# A nanobody interface on the helices of a DUF2237 protein

The site considered here, on a DUF2237 domain-containing protein, poses a problem of mixed chemistry. Its helices display alanines and larger hydrophobic side chains beside acidic and amide groups, and an adjoining loop offers polar backbone atoms. A nanobody must cover the nonpolar surface without leaving the polar groups unpartnered. All structures and binding outcomes below are computed predictions, and none comes from an experiment.

Target sequence: MISFEHSNQSTPASKSPVGQPDRNVLGGTLAPCSLDPLTGFFRDGCCRSGPDDVGVHTVCAVMTKDFLIFTVAVGNDLVTPHPEWGFAGLVAGDHWCLCAARWLEAAQAGSAPPVILEATHERSLDVIPLALLKQNAFKQA

Starting nanobody: EVQLVESGGGLVQAGESLRLSCAASGSTFSFKLMGWYRQPPGKQREGVAAIGRDGGTGYAESVKGRFAISKANAKNTVYLQMNSLRPEDTAVYYCKVSEFMKTYWGQGTQVTVSS

Backbone model:
């Protein structure tokens, strides 16, 4: 059921590499994604990655009803709460650090959620073309 | 080229049921995602239900427990069983299929639920 790499590691969030700033996909300093819900591989609100983050949880996305329906249908249940893992489930409007491959999967199916580019780590570009991220950029009214 | 033919819409009273069908032609049945969307009067199109290639299903919260998506691979057809219909379910319902950055939409079928 739960296929995303949400805190399956028993190890506390490992420290980020010292001396290397985390950059977003636009070349700027990585902005926070969300503290409520508390997101990120390191559970620090930022879509940072490290050697142990096999899921590459680097895409800061704004949850939509369409994406949540889609991703459950393909085996990535982000809706069901799992209090035993500290996961409350997501609702539309929540910001969340998605596995890059899961975001790409949604984009290929026409169900990608909007992306906050400033909060999306440059490592996402190892999986997702920048143009595709920009086409799905979140626009605040 | 994929073509989608929707059917099963109509006018019903609240509490009644309808079954929508969407038949896909022009391709083999192996789409990554098939789903139903709806556009209520004066509102944006919204997702209703989706079914993946392996049969997993997802639903909008407002329809969970009332609607059921299914498919018949031999007929290249996806279905939406809509039970306990409410006036707020009134919308044009669209079938969608997706594969590799290609998304195909049906022309829509009207569902009207009177109180």
């Amino acid at each position: 059921m739960i296929s995303f790499e949400h805190s399956n590691q028993s190890t506390p969030a490992s420290k980020s590499p010292v001396g290397q700033p985390d950059r977003n996909v636009l070349g700027g300093t990585l902005a926070p994604c969300s503290l409520d819900p508390l997101t990120g591989f390191f559970r620090d609100g930022c879509c940072r990655s490290g050697p142990d983050d096999v899921g590459v949880h680097t895409v800061c996305a704004v949850m939509t009803k369409d994406f949540l329906i889609f991703t459950v249908a393909v085996g990535n249940d982000l809706v069901t709460p799992h209090p035993e893992w500290g996961f409350a489930g997501l609702v539309a409007g929540d910001h969340w650090c998605l596995c890059a491959a899961r975001w790409l999967e949604a984009a290929q199916a026409g169900s990608a959620p909007p992306v906050i580019l400033e909060a999306t780590h440059e490592r996402s570009l190892d999986v997702i073309p920048l143009a595709l991220l920009k086409q799905n950029a979140f626009k605040q009214a | 080229e994929v073509q989608l033919v929707e059917s099963g819409g109509g006018l019903v009273q609240a509490g009644e049921s309808l079954r929508l069908s969407c038949a896909a032609s022009g391709s083999t049945f192996s789409f990554k995602l098939m789903g139903w969307y709806r556009q209520p009067p004066g509102k944006q199109r919204e997702g209703v239900a989706a079914i993946g290639r392996d049969g997993g299903t997802g639903y909008a919260e407002s329809v969970k427990g009332r609607f059921a998506i299914s498919k018949a691979n031999a007929k290249n057809t996806v279905y939406l069983q809509m039970n306990s219909l409410r006036p707020e379910d009134t919308a044009v319902y669209y079938c969608k299929v997706s594969e590799f950055m290609k998304t195909y939409w049906g022309q829509g079928t009207q569902v009207t639920v009177s109180s």

Numbering is sequential along each chain and follows no antibody scheme. Initially, the binder's Leu33 in CDR1 rests against target Phe70 and Ala109, while framework Tyr37 contacts and hydrogen-bonds to target Asp66. In CDR3, Lys96 hydrogen-bonds to target Ser111 and the backbone of Ala109 and Gly110, and Ser98 to the Ala109 backbone. Binder Met101 lies against target Gln108 and Leu132, sharing a backbone hydrogen bond with Gln108. Each candidate is made from the best binder so far, the incumbent, and compared with it.

## CDR1, CDR2 and the flank of CDR3

The first candidate combines Leu33→Tyr and Gly58→Tyr. The leucine contacts target Phe70 and Ala109, whereas the CDR2 glycine only grazes target Ile69, Val72 and Ala73. This candidate is predicted to bind far more weakly. It has no reliable pose, so crowding by either new ring is only a possible explanation.

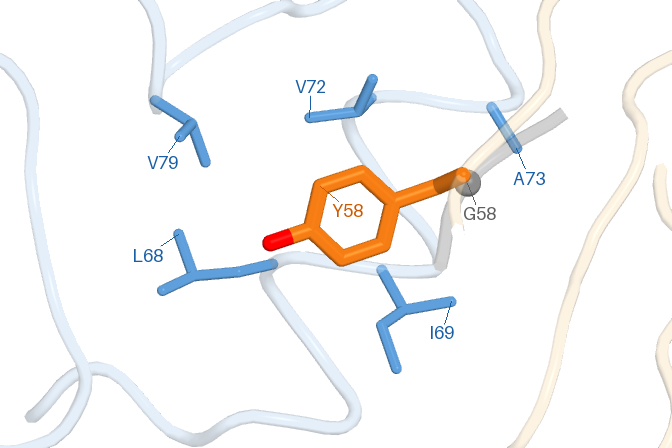
Gly58→Tyr near target Ile69, Val72 and Ala73, with the old residue gray, the new one orange and the target's residues blue. Here and below, any dashes link polar atoms that lie close in one sampled model; the text counts only contacts that most of the models share.

Ile51→Trp and Gly58→Leu enlarge two CDR2 residues that skim the same target helix, Ile51 at Ala73. Predicted binding is much weaker, with no dependable placement. There may be little room between CDR2 and this helix.

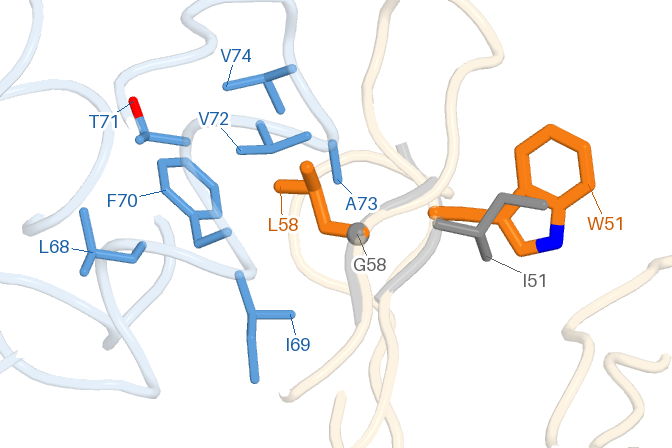
Gly58→Leu and Ile51→Trp, superposed on the incumbent's pose, beside target Ile69, Val72 and Ala73.

Lys32→Gln and Phe100→Asn alter peripheral contacts: the lysine brushes target Val74, Glu105 and Gln108, and the phenylalanine only Gln108. The pair is predicted to bind more tightly and becomes the incumbent. Gln32 lightly touches target Glu105, Gln108 and Ala109, and Asn100 still brushes Gln108. Such faint contacts neither explain the gain nor assign it to one mutation.

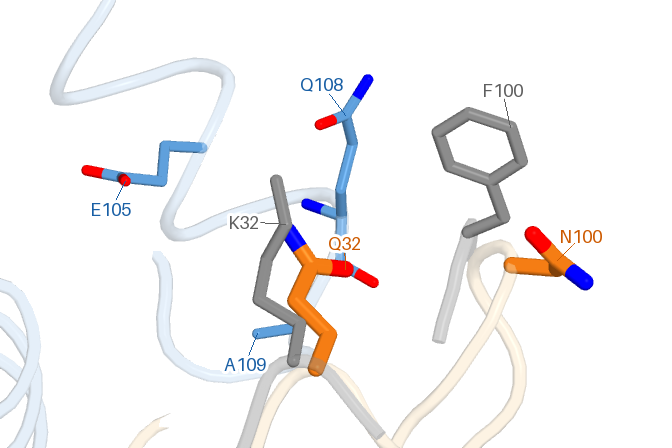
Lys32→Gln and Phe100→Asn with target Glu105, Gln108 and Ala109.

Gly58→Trp, facing target Ile69, Val72 and Ala73, comes with Lys96→Asn, which replaces a hydrogen-bond donor to target Gly110 and Ser111. The result is predicted to bind far more weakly and cannot be placed with confidence. Asparagine may be too short to reach the loop, or tryptophan too large to fit comfortably.

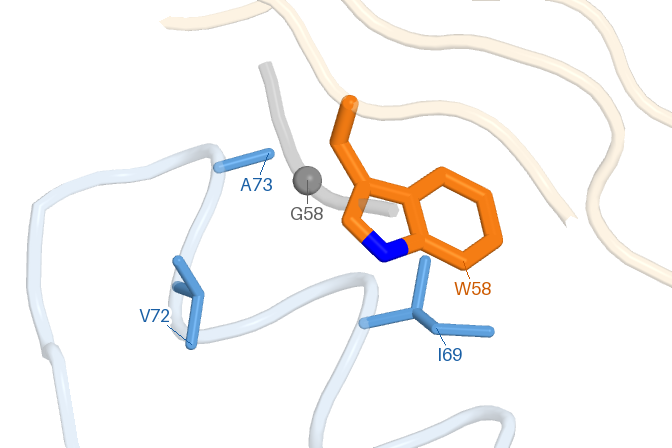
Gly58→Trp beside target Ile69, Val72 and Ala73.

## The CDR2 glycines opposite target Ala73

Gly52→Asp and Gly56→Asp add carboxylates where both glycines graze target Ala73, and Gly52 also Val74. Modelled binding is far weaker. The nanobody adopts a different pose, in which both aspartates form salt bridges with target Lys65. Charge probably suits the original nonpolar patch poorly, and the new ion pairs appear not to compensate.

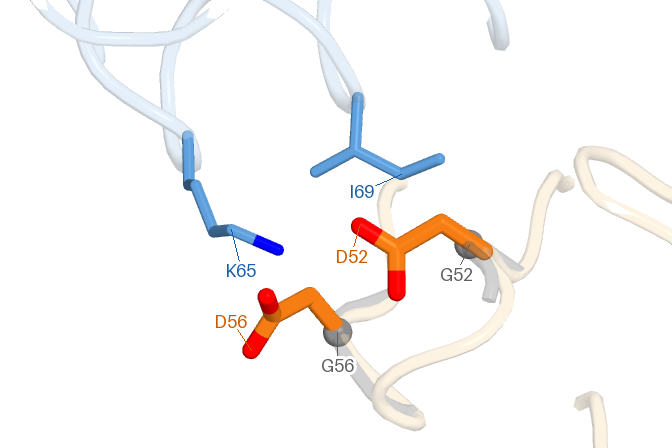
Gly52→Asp and Gly56→Asp with target Lys65 and Ile69, the incumbent superposed on the candidate's pose.

Gly56→Glu alone changes one of those marginal contacts with target Ala73. This candidate is expected to bind much more weakly and has no trustworthy pose. Position 56 may need glycine's small size or its backbone freedom.

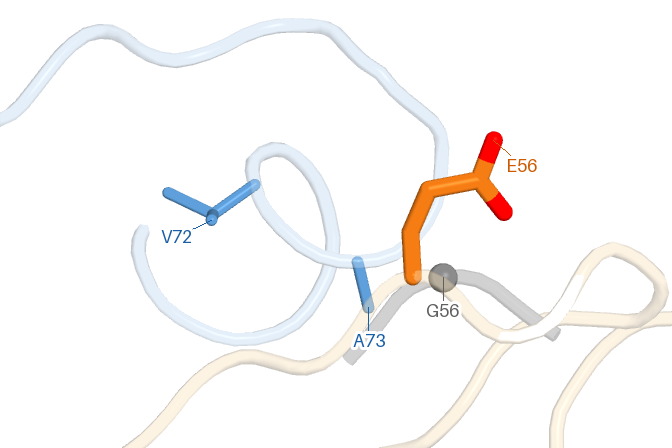
Gly56→Glu near target Val72 and Ala73.

Gly52→Phe and Gly56→Tyr put aromatic rings where the glycines skirt target Ala73 and Val74. Again the prediction is far weaker binding, without a settled pose. Since uncharged rings fare poorly too, size or loop shape is a likelier common cause than charge alone.

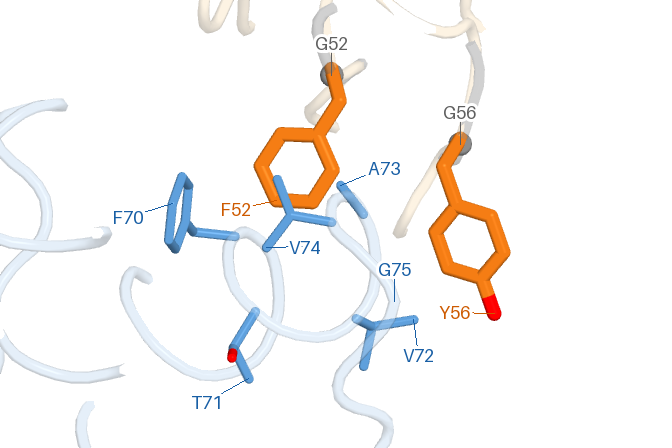
Gly52→Phe and Gly56→Tyr, superposed on the incumbent's pose, near target Val72, Ala73 and Val74.

## CDR3 at the junction of helix and loop

Ser98→Ile replaces a residue that nestles against target Ala109 and hydrogen-bonds to its backbone, while the accompanying Asn100→Gly removes a side chain that brushes target Gln108. Together they are predicted to bind far more weakly. No reliable pose emerges, and either the lost hydroxyl or a more flexible CDR3 could contribute.

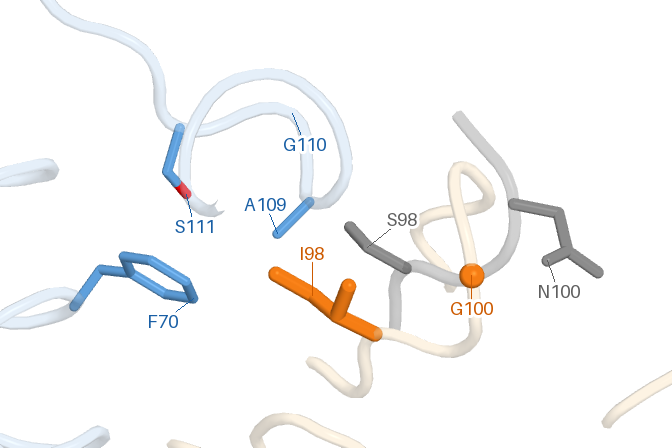
Ser98→Ile and Asn100→Gly with target Phe70, Ala109, Gly110 and Ser111.

Lys96→Leu changes only the lysine bonded to target Gly110 and Ser111. Computed binding is much weaker, and the pose is uncertain. Leucine, like the earlier asparagine, lacks lysine's reach and terminal ammonium group, suggesting that this loop needs a long hydrogen-bond donor.

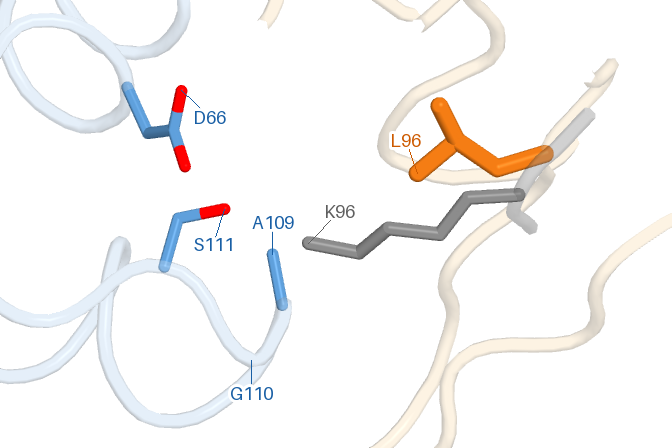
Lys96→Leu with target Asp66, Ala109, Gly110 and Ser111.

Ser98→Leu isolates the serine that bonds to the backbone of target Ala109. It too is predicted to bind far more weakly, with no secure placement. Both leucine and isoleucine exchange a hydroxyl for hydrocarbon bulk, so a small donor probably fits here best.

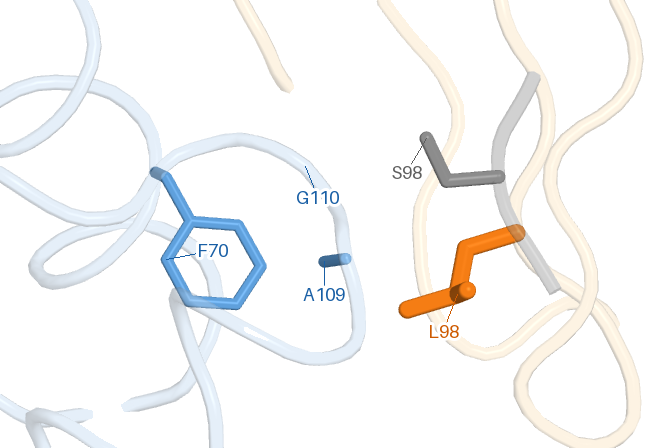
Ser98→Leu beside target Phe70, Ala109 and Gly110.

## The rim of the interface and the surface around target Gln108

Gln32→Met is paired with Lys102→Leu. The glutamine lightly touches target Glu105, Gln108 and Ala109, and the lysine has no consistent partner. Tighter binding is predicted, and both mutations enter the incumbent. Met32 now packs against target Gln108 and Ala109, while Leu102 just reaches Gln108. Flexible, nonpolar methionine plausibly fits the helix surface better, although its contribution cannot be separated from that of Leu102.

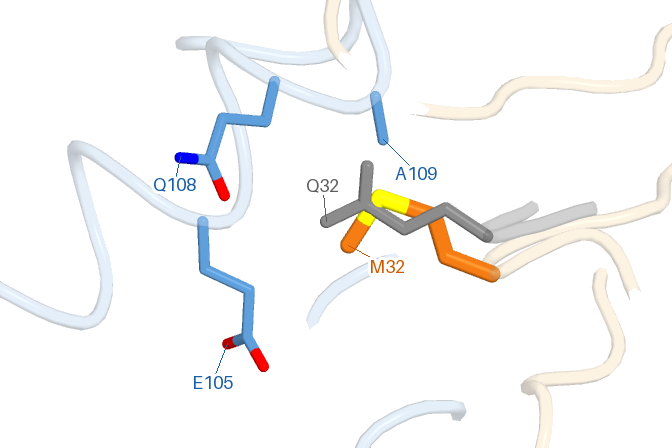
Gln32→Met with target Glu105, Gln108 and Ala109.

Thr103→Val swaps a hydroxyl for a methyl group on a residue that skims target Ala109 and Gly110. Predicted binding is essentially unchanged, so the incumbent keeps threonine. Valine makes the same faint contacts, suggesting that the hydroxyl matters little.

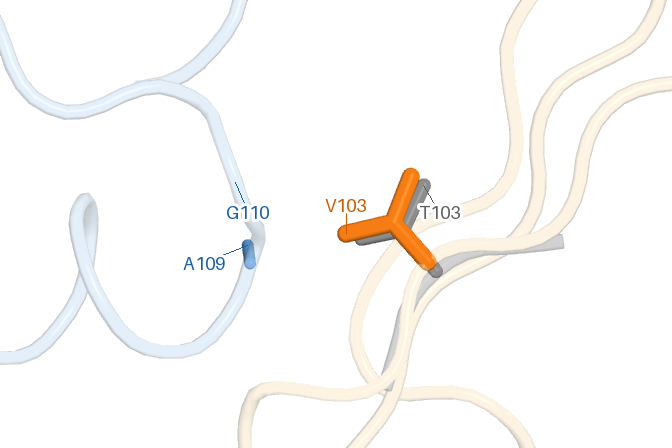
Thr103→Val near target Ala109 and Gly110.

Gly58→Trp returns opposite target Ile69, Val72 and Ala73, now with Thr103→Glu beside target Ala109 and Gly110. This combination is predicted to bind much more weakly. Trp58 does lie against target Ile69 and Val72, Glu103 grazes Gly110, and binder Asn100 gains a backbone hydrogen bond with target Gln108. However, the binder's Leu33 and Tyr37 lose their packing against target Ala109 and Asp66, respectively, and Lys96 loses its bond to target Ser111. The ring may lever established contacts apart, though the glutamate could share responsibility.

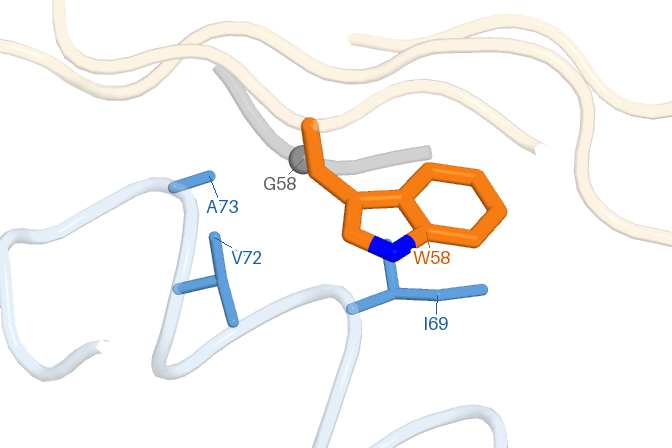
Gly58→Trp with target Ile69, Val72 and Ala73.

Met101→Phe alters a residue that, in the incumbent, rests on target Ala107, Gln108 and Leu132 and shares a backbone hydrogen bond with Gln108. The candidate is predicted to bind more tightly and takes over as incumbent. Phenylalanine keeps the same partners and the same bond, so the gain may reflect a rigid ring covering this largely nonpolar patch more fully.

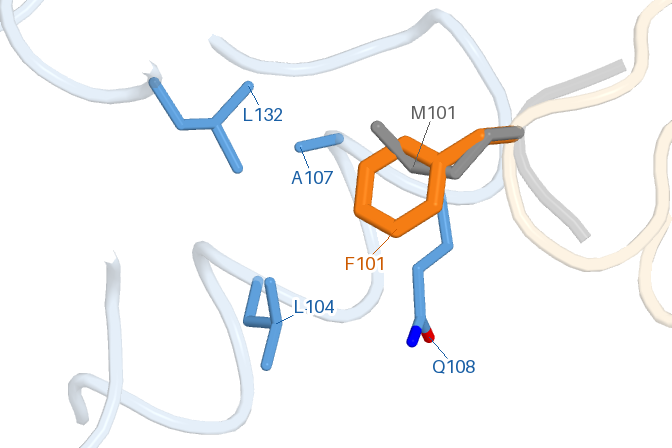
Met101→Phe among target Leu104, Ala107, Gln108 and Leu132.

Ile51→Trp, at a slight contact with target Ala73, is combined with Phe101→Thr, which removes the ring from target Ala107, Gln108 and Leu132. Far weaker binding is predicted. Trp51 finds no steady partner, and Thr101 retains only the packing and backbone bond with target Gln108. Binder Met32 also loses its packing against target Glu105 and Gln108. Lost nonpolar coverage is a likely cause, but Trp51 appeared in an earlier unfavorable pair and may contribute.

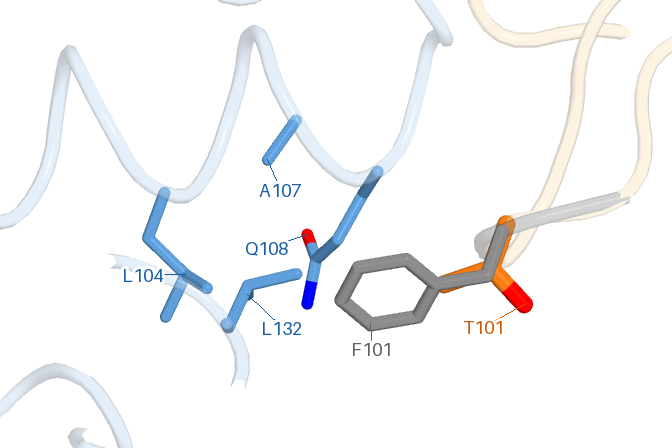
Phe101→Thr among target Leu104, Ala107, Gln108 and Leu132.

## What the site asks of a binder

The best design is the Met101→Phe candidate, which is predicted to bind far more tightly than the starting nanobody and has a confidently modelled interface. Its net mutations are Lys32→Met, Phe100→Asn, Met101→Phe and Lys102→Leu.

Final nanobody: EVQLVESGGGLVQAGESLRLSCAASGSTFSFMLMGWYRQPPGKQREGVAAIGRDGGTGYAESVKGRFAISKANAKNTVYLQMNSLRPEDTAVYYCKVSENFLTYWGQGTQVTVSS

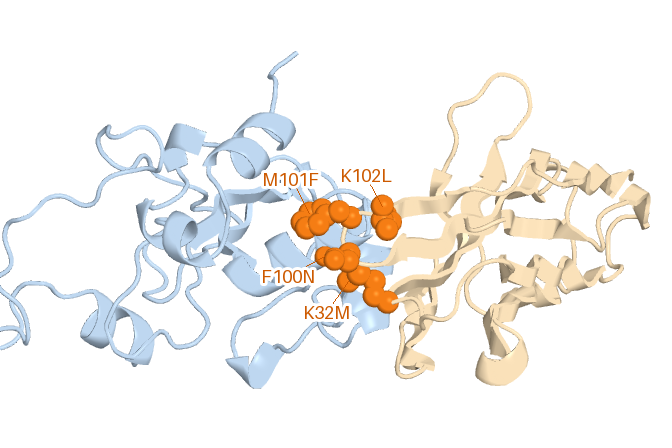
The final complex, with the target pale blue, the binder pale orange and the side chains that differ from the start as orange spheres.

The predictions favor nonpolar packing around a preserved set of hydrogen bonds. Binder position 101 is best served by a large hydrophobic side chain, here phenylalanine, over target Ala107, Gln108 and Leu132. Flexible Met32 lies along target Glu105, Gln108 and Ala109, and Leu33 spans target Phe70 and Ala109. The polar contacts call for a long donor, Lys96, reaching target Ser111 and the nearby backbone, and a small one, Ser98, at the backbone of target Ala109. Binder Tyr37, never varied, keeps its bond to target Asp66.

The predictions disfavor hydrophobic replacements for Lys96 or Ser98, and added bulk or charge at CDR2 positions 51, 52, 56 and 58, although of those four only 56 was mutated alone. They point to a binder that stays compact opposite target Ala73 and places its added hydrophobic surface around target Gln108.